Editing a minibinder against an Arcicella response regulator

The site posed a problem of mixed chemistry: a binder had to cover a largely nonpolar patch of helices and loops while accommodating acidic and basic side chains around its rim. The target was a response regulator of citrate/malate metabolism from Arcicella, possibly a single domain of it. All structures and effects on binding described here came from computation, with no experimental measurement.

Target sequence: MDSYGILYENTILENQLIDYLDRITFLKREWSGSFDDVEKFLHEKPVDLLFISVESPPQEMIVLLEKLAFSNNTIVISSPKALPNFEKTLTPCIIEYIIRPLTFELVVSAIMKYSMKYD

Starting binder sequence: MHRLAFRFKLFLTFLKDKLNNEKLDALAKEFMEINDDKEAAKKFEDVVDLYKSLKDQISDEDRKELDDELSKIIKEYKKLKKKRKKKKKK

The predicted pose of the binder on its target:
């Protein structure tokens, strides 16, 4: 069973993500939490897929996100005005960017793209 | 191969979000127990036939998205069935 974790900057906005992912019953949520705890989460419960929700990440968070997206399959959710400027060579494992507002269709499409990575 | 079963589960989950249908619920429940892509491939035509029978009940916008996702699954399925092209037809 494929598993995922959720990292978020603003918990109120991501209740929709949690609701949508709960409808996808063949994926297991191992954890959901803030960026401050990400190293602990990944050490204790590694996952196949990261959902990363950001609004206006500071530069130090962008550096952390690049580290995560170097080795972890990642779906990034962002506002249209604040799309993170990731360095492409440092983020080869980004599957998809989802621009808010979030919909179930967008979540499904990103997960479908994740499923195609090893074609 | 693993991804075909996964993709069917995802497609059927998406379709269930748009429709209430007893045959759809039964097929989706069956697929949640399938993890082998060869087993999923045997049921390919069942999924396609069910979708064709239901697609007129879905909005044009949602149908376009479902058709797009299904086309991705069809490509993977055809790769599995595709004859090896070492065989000349000259």
């Amino acid at each position: 069973m494929d598993s995922y974790g959720i990292l978020y900057e603003n918990t109120i906005l991501e209740n929709q993500l949690i609701d949508y992912l709960d409808r996808i019953t063949f994926l297991k949520r191992e954890w959901s939490g803030s960026f401050d705890d990400v190293e602990k989460f990944l050490h204790e419960k590694p996952v196949d897929l990261l959902f990363i929700s950001v609004e206006s990440p500071p530069q130090e968070m962008i550096v952390l996100l690049e580290k995560l997206a170097f080795s972890n399959n990642t779906i990034v959710i962002s506002s249209p005005k604040a799309l993170p400027n990731f360095e492409k060579t440092l983020t080869p494992c980004i599957i998809e960017y989802i621009i808010r507002p979030l919909t179930f269709e967008l979540v499904v499409s990103a997960i479908m793209k994740y499923s195609m990575k090893y074609d | 191969m693993h991804r075909l079963a996964f993709r069917f589960k995802l497609f059927l989950t998406f379709l269930k979000d748009k429709l209430n249908n007893e045959k759809l619920d039964a097929l989706a429940k069956e697929f949640m127990e399938i993890n082998d892509d060869k087993e999923a491939a045997k049921k390919f035509e069942d999924v396609v036939d069910l979708y064709k029978s239901l697609k007129d009940q879905i909005s044009d916008e949602d149908r376009k998205e479902l058709d797009d996702e299904l086309s991705k699954i069809i490509k993977e399925y055809k790769k599995l069935k595709k004859k090896r092209k070492k065989k000349k037809k000259k």

The 90-residue starting design, the first incumbent, laid helix 1 across the patch, with helix 4 alongside. Each trial was built on the incumbent and compared with it.

1. D37E and E61S altered binder residues in helices 3 and 4, neither in steady contact with the target. The pair was predicted to be deleterious. The new residues made no steady contact either, and although neighbors shifted around target Glu105, the contacts offered no clear explanation.

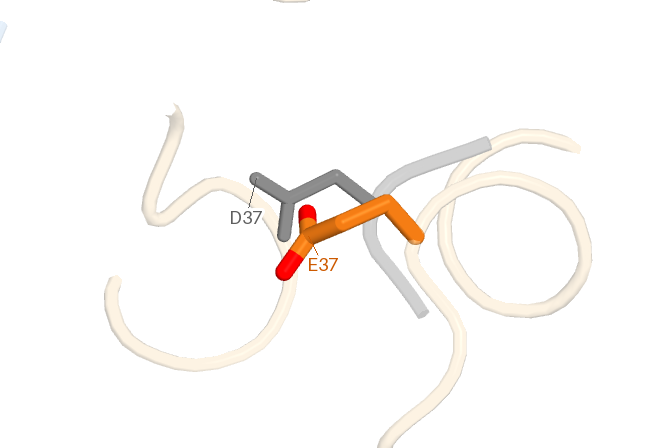
D37E, with no target residue near enough to draw; close-ups show old side chains in gray, new ones in orange and target residues in blue. Dashes in these pictures mark polar contacts in a single prediction; the text goes by what most predictions agree on, which may be fewer bonds.

2. F6W and R7M changed helix 1. Binder Phe6 had nestled among target Asp2, Phe26, Leu27, Ile111, Tyr114 and Ser115, while binder Arg7 touched target Met112 and Met116, hydrogen-bonded to Ser115 and paired with Asp119. The variant was far less likely to bind, by the model. It could not be placed reliably; tryptophan may have overfilled the pocket, and methionine gave up arginine's polar bonds.

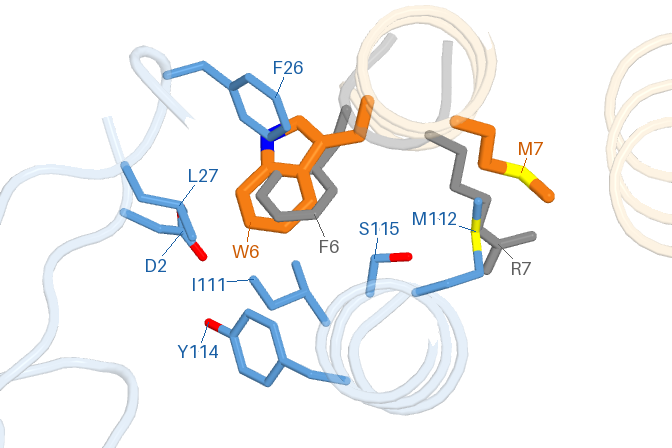
F6W and R7M amid target Asp2, Phe26, Leu27, Ile111, Met112, Tyr114 and Ser115.

3. K9F and K72E replaced binder lysines that rested against target Phe26 (from helix 1) and Met116 (from helix 4), respectively. A much poorer predicted binder resulted. Its placement was uncertain, and neither the added ring nor the charge reversal could be singled out.

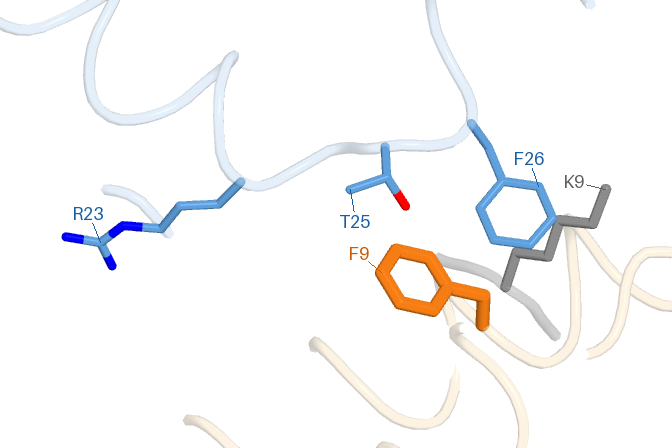
K9F beside target Arg23, Thr25 and Phe26.

4. K9M and E76D changed the binder lysine against target Phe26 and a helix 4 glutamate near the like-charged target Asp119. This was predicted to be strongly deleterious. Binder Met9 still met target Phe26 and binder Asp76 grazed target Met116, but binder Leu10 lost target Val108 and binder Lys72 lost target Met116, suggesting a looser fit.

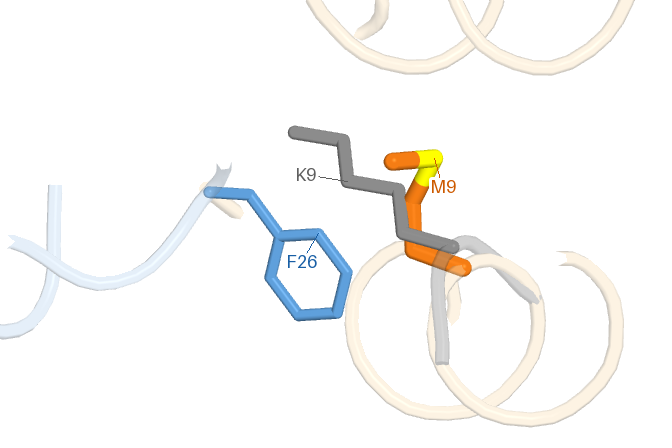
K9M next to target Phe26.

5. R3K and R7Q replaced two helix 1 arginines. Binder Arg3 had only brushed target Ser115, whereas binder Arg7 engaged target Met112, Ser115, Met116 and Asp119. The variant was more likely to bind, by the model, and became the incumbent. Binder Lys3 lay against target Tyr118 and hydrogen-bonded to the backbone of that residue and Met116. Binder Gln7 kept target Met112 and a hydrogen bond to Ser115. New anchoring at the target's C-terminal end may have outweighed the lost salt bridge.

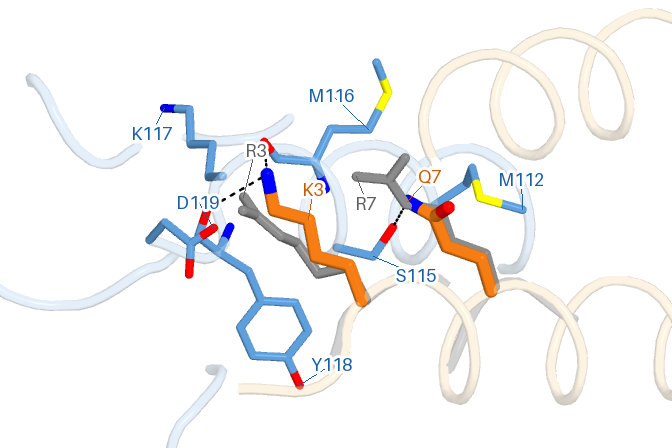
R3K and R7Q near target Met112, Ser115, Met116, Tyr118 and Asp119.

6. K9E and M32I altered two binder residues touching target Phe26, from helices 1 and 2. The predicted effect was severely deleterious. Binder Glu9 kept the contact, but binder Ile32 made no steady one. Shorter, branched isoleucine probably lacked the reach, and the charge reversal may have added a cost.

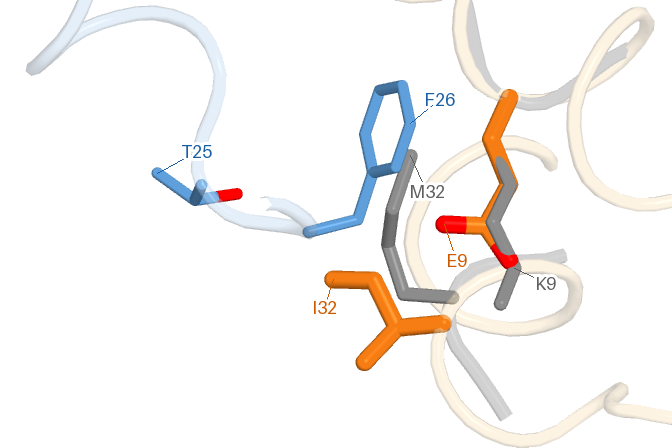
K9E and M32I by target Thr25 and Phe26.

7. K9V and L10M changed the binder lysine beside target Phe26 and the central leucine, which was surrounded by target Ile24, Phe26, Val108, Ile111 and Met112. By the model, binding became far less likely. No dependable arrangement emerged. Valine favors helices less than lysine, and flexible methionine may have suited the hollow less than leucine.

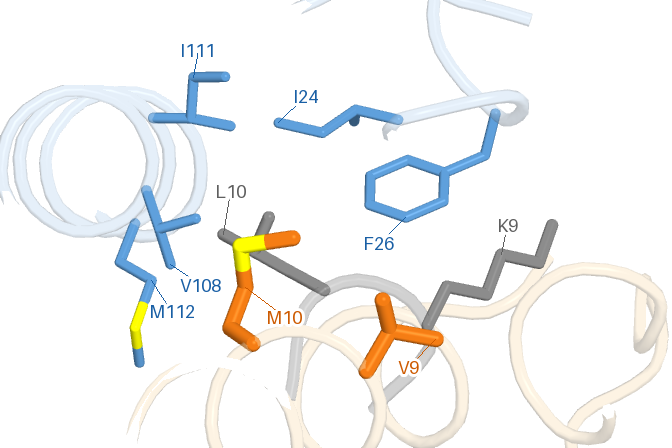
K9V and L10M with target Ile24, Phe26, Val108, Ile111 and Met112.

8. M1W and E69W put tryptophans at the binder's N-terminus, which had touched target Tyr118, and at a helix 4 position against target Met112. The outcome was a far poorer predicted binder. Binder Trp69 reached target Val108 as well as Met112, while binder Trp1 had no steady partner. The terminal loss or the rings' bulk may have outweighed that extra coverage.

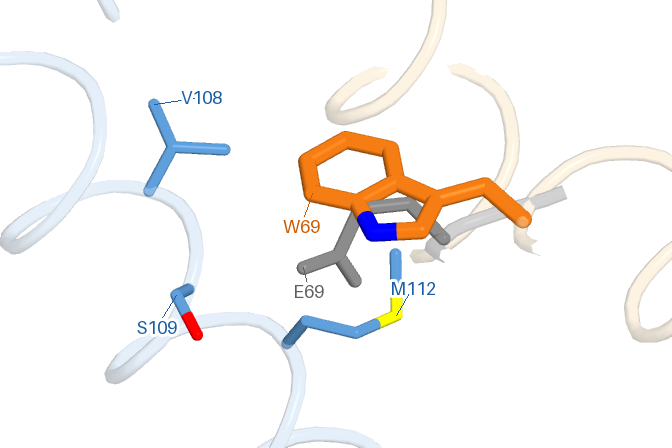
E69W over target Val108, Ser109 and Met112.

9. M1L and F14M replaced the binder methionine on target Tyr118 and the helix 1 phenylalanine spanning target Phe104, Glu105 and Val108. Together they were predicted to be deleterious. Binder Leu1 lost steady contact and binder Met14 retained only target Val108, so a thin chain seemed unable to cover what the ring had.

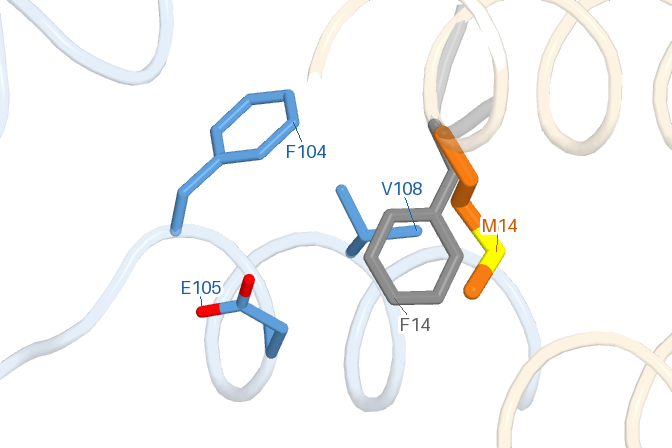
F14M facing target Phe104, Glu105 and Val108.

10. K3H and F14M changed the binder lysine bonded to the backbone of target Met116 and Tyr118, and the ring across target Phe104, Glu105 and Val108. This variant was much less likely to bind, by the model. Binder His3 merely skimmed target Ser115 and Tyr118, and binder Met14 again held only target Val108. Both ends of helix 1 apparently lost grip, despite a new salt bridge from binder Lys79 to target Asp119.

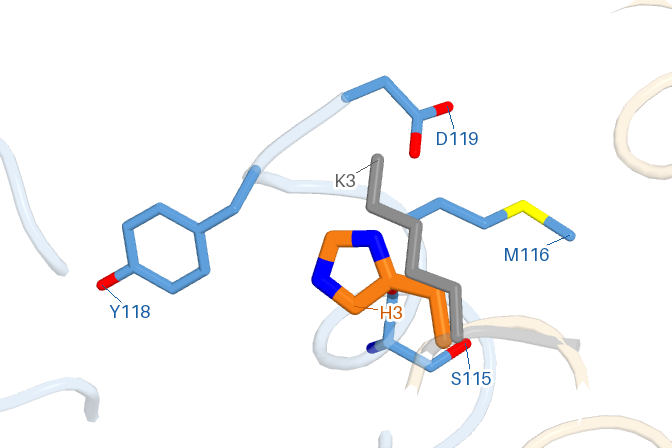
K3H near target Ser115, Met116, Tyr118 and Asp119.

11. L10M and T13F altered the binder's central leucine and a helix 1 threonine against target Ile24. The change was predicted to be highly deleterious. Binder Met10 kept leucine's partners, but binder Phe13 met target Phe26 instead of Ile24, and binder Lys3 and Phe6 both lost target Tyr118. The larger ring may have displaced the helix.

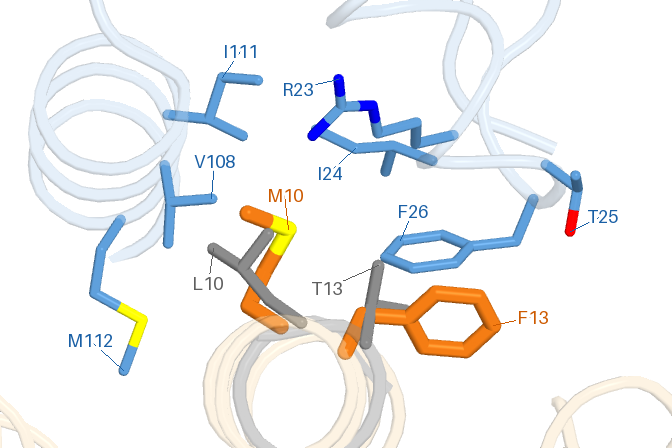
L10M and T13F among target Ile24, Phe26, Val108, Ile111 and Met112.

12. K3L and M32Y replaced the binder lysine at target Met116 and Tyr118 and the binder methionine at target Phe26. They gave a much poorer predicted binder. Binder Tyr32 preserved its contact, but binder Leu3 touched only target Ser115, to which binder Gln7 no longer hydrogen-bonded. Leucine's side chain cannot donate hydrogen bonds, which probably contributed.

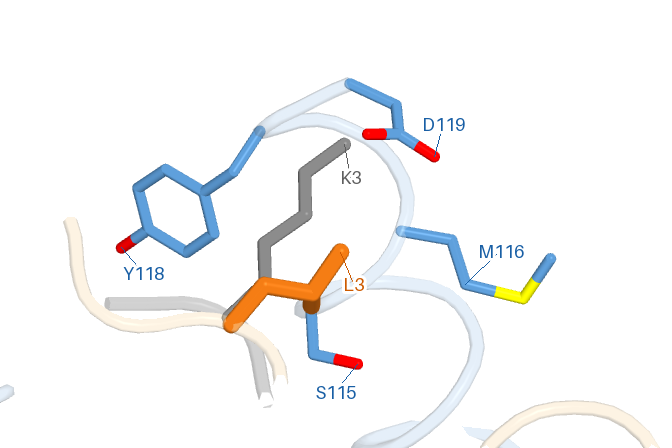
K3L beside target Ser115, Met116, Tyr118 and Asp119.

13. L10F and F14L swapped the binder leucine in the nonpolar hollow with the phenylalanine over target Phe104, Glu105 and Val108. The swap was far less likely to bind, by the model. No trustworthy complex was obtained. Composition was unchanged, which suggested that each side chain's shape had to match its own spot.

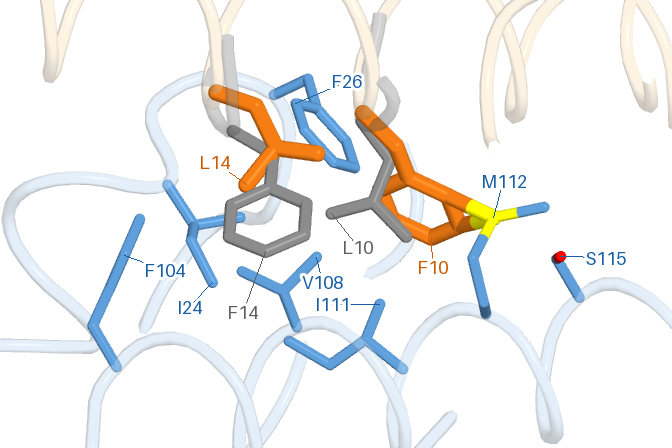
L10F and F14L against target Ile24, Phe26, Phe104, Val108, Ile111 and Met112.

14. K18E and E65K reversed two charges near target Glu105: binder Lys18 had formed a salt bridge with it, and binder Glu65 had faced it with like charge. The exchange was predicted to be deleterious. Binder Lys65 took over the bridge while binder Glu18 lost contact. Moving the ion pair from helix 1 to helix 4 was apparently an unequal trade.

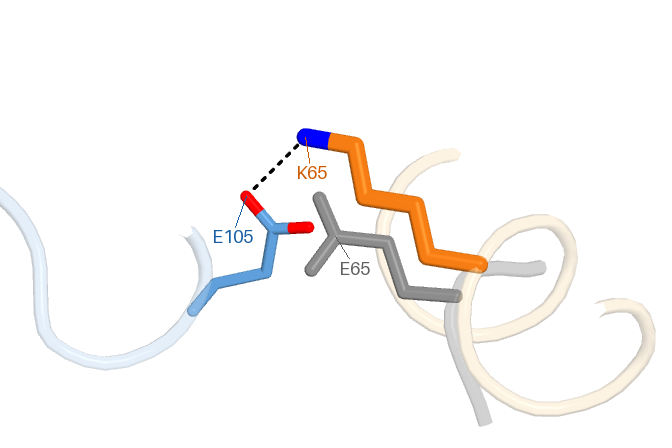
E65K next to target Glu105.

15. L10Y and E65R changed the binder's central leucine and its glutamate near target Glu105. By the model, this design was much less likely to bind. Its position on the target was unresolved. Crowding a large, hydroxyl-bearing ring into a nonpolar hollow was a plausible cause, though the arginine was not tested alone.

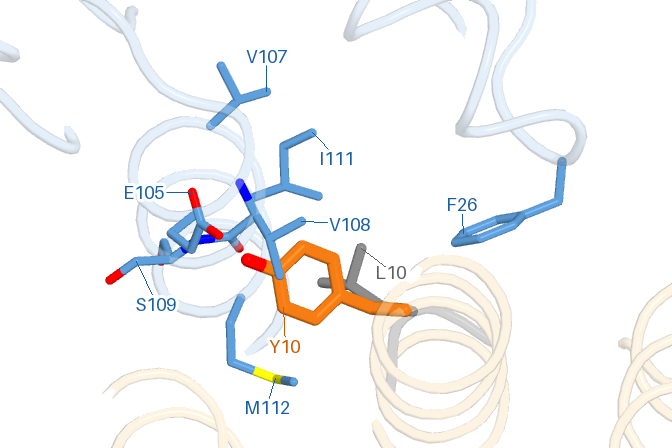
L10Y, laid onto the earlier design's pose, among target Phe26, Val108, Ile111 and Met112.

16. F6I and E69F replaced the binder ring enclosed by target Phe26, Leu27, Ile111, Tyr114 and their neighbors, and the binder glutamate on target Met112. A far poorer predicted binder followed. Binder Phe69 covered target Val108, Ser109 and Met112, but binder Ile6 only grazed target Asp2, Phe26 and Ser115. Isoleucine probably left the pocket underfilled.

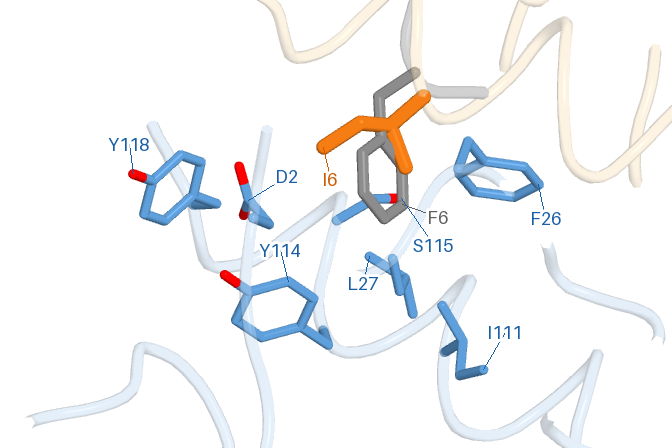
F6I with target Asp2, Phe26, Leu27, Ile111, Tyr114, Ser115 and Tyr118.

17. K9I and E69W altered the binder residues against target Phe26 and Met112, respectively. The combination was predicted to be strongly deleterious. Binder Ile9 kept its partner and binder Trp69 spread over target Val108, Ser109 and Met112, but binder Gln7 lost its hydrogen bond and binder Leu10 lost target Ile24. Either edit could have unsettled helix 1.

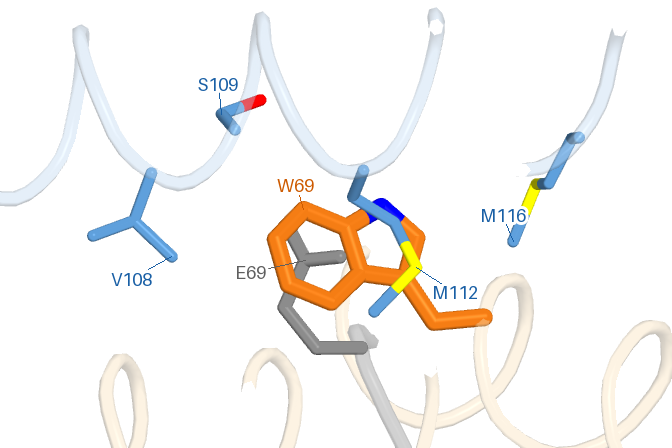
E69W beside target Val108, Ser109, Met112 and Met116.

18. D56G and E69M changed a binder aspartate in helix 3, without steady target contact, and the binder glutamate on target Met112. This was a better predicted binder and became the incumbent. Binder Gly56 stayed off the interface, binder Met69 touched target Val108 and Met112, and binder Met1 gained target Tyr114 and Ser115. Methionine may have covered this nonpolar surface without a buried charge or a bulky ring, although the glycine's share was unknown.

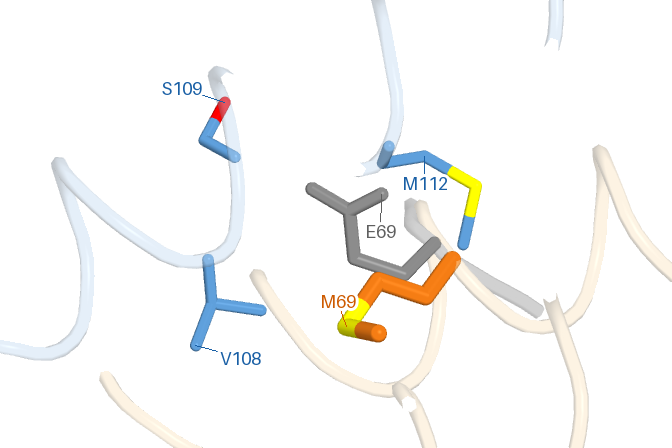
E69M against target Val108, Ser109 and Met112.

19. K3N and E65K replaced the binder lysine, now hydrogen-bonded to the backbone of target Tyr118 and paired with Asp119, and the binder glutamate near target Glu105. The variant was less likely to bind, by the model. Binder Asn3 bonded to the backbone of target Ser115 instead, binder Lys65 touched target Glu105 without a salt bridge, and binder Met1 lost its contacts. Asparagine probably lacked the necessary length and charge.

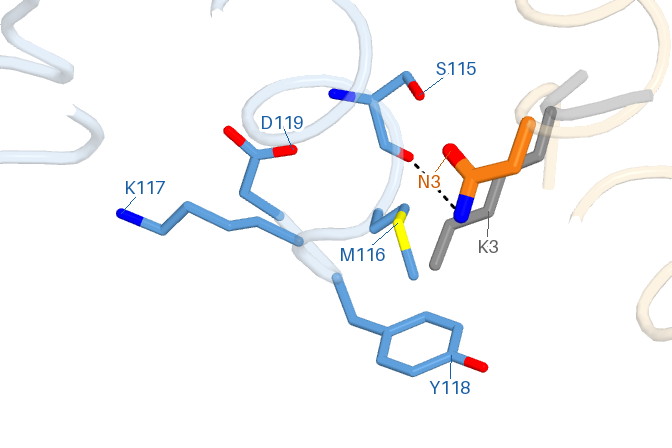
K3N near target Ser115, Met116, Tyr118 and Asp119.

The best design came from trial 18 and carried R3K, R7Q, D56G and E69M. It was a far better predicted binder than the start, with a confidently modelled interface.

Final binder sequence: MHKLAFQFKLFLTFLKDKLNNEKLDALAKEFMEINDDKEAAKKFEDVVDLYKSLKGQISDEDRKELDDMLSKIIKEYKKLKKKRKKKKKK

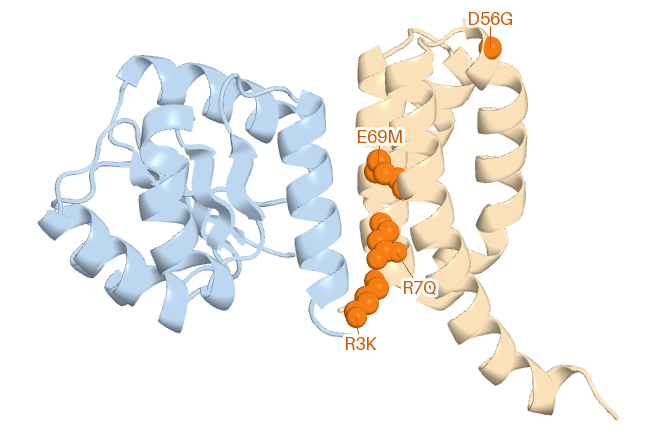
The final complex, with the target in pale blue, the binder in pale orange and side chains that differ from the start as orange spheres.

Because edits always came in pairs, single-position preferences remained inferences. The predictions favored a closely fitted nonpolar stripe on binder helix 1: Phe6 in the pocket by target Phe26, Leu27, Ile111 and Tyr114, Leu10 between target Ile24, Val108 and Met112, and Phe14 across target Phe104 and Val108. At the rim they favored long, positive Lys3 reaching target Tyr118 and Asp119, and neutral, polar Gln7 bonded to target Ser115. Flexible binder Met69 suited target Val108 and Met112. The best design also kept binder Lys9 and Met32 against target Phe26, and binder Asp17 paired with target Arg23.

The predictions argued against reshaping binder positions 6, 10 and 14, replacing Lys3 or Lys9, or placing large rings at 13 or 69. Variants with a positive residue at binder position 65 were also disfavored, despite the nearby target Glu105.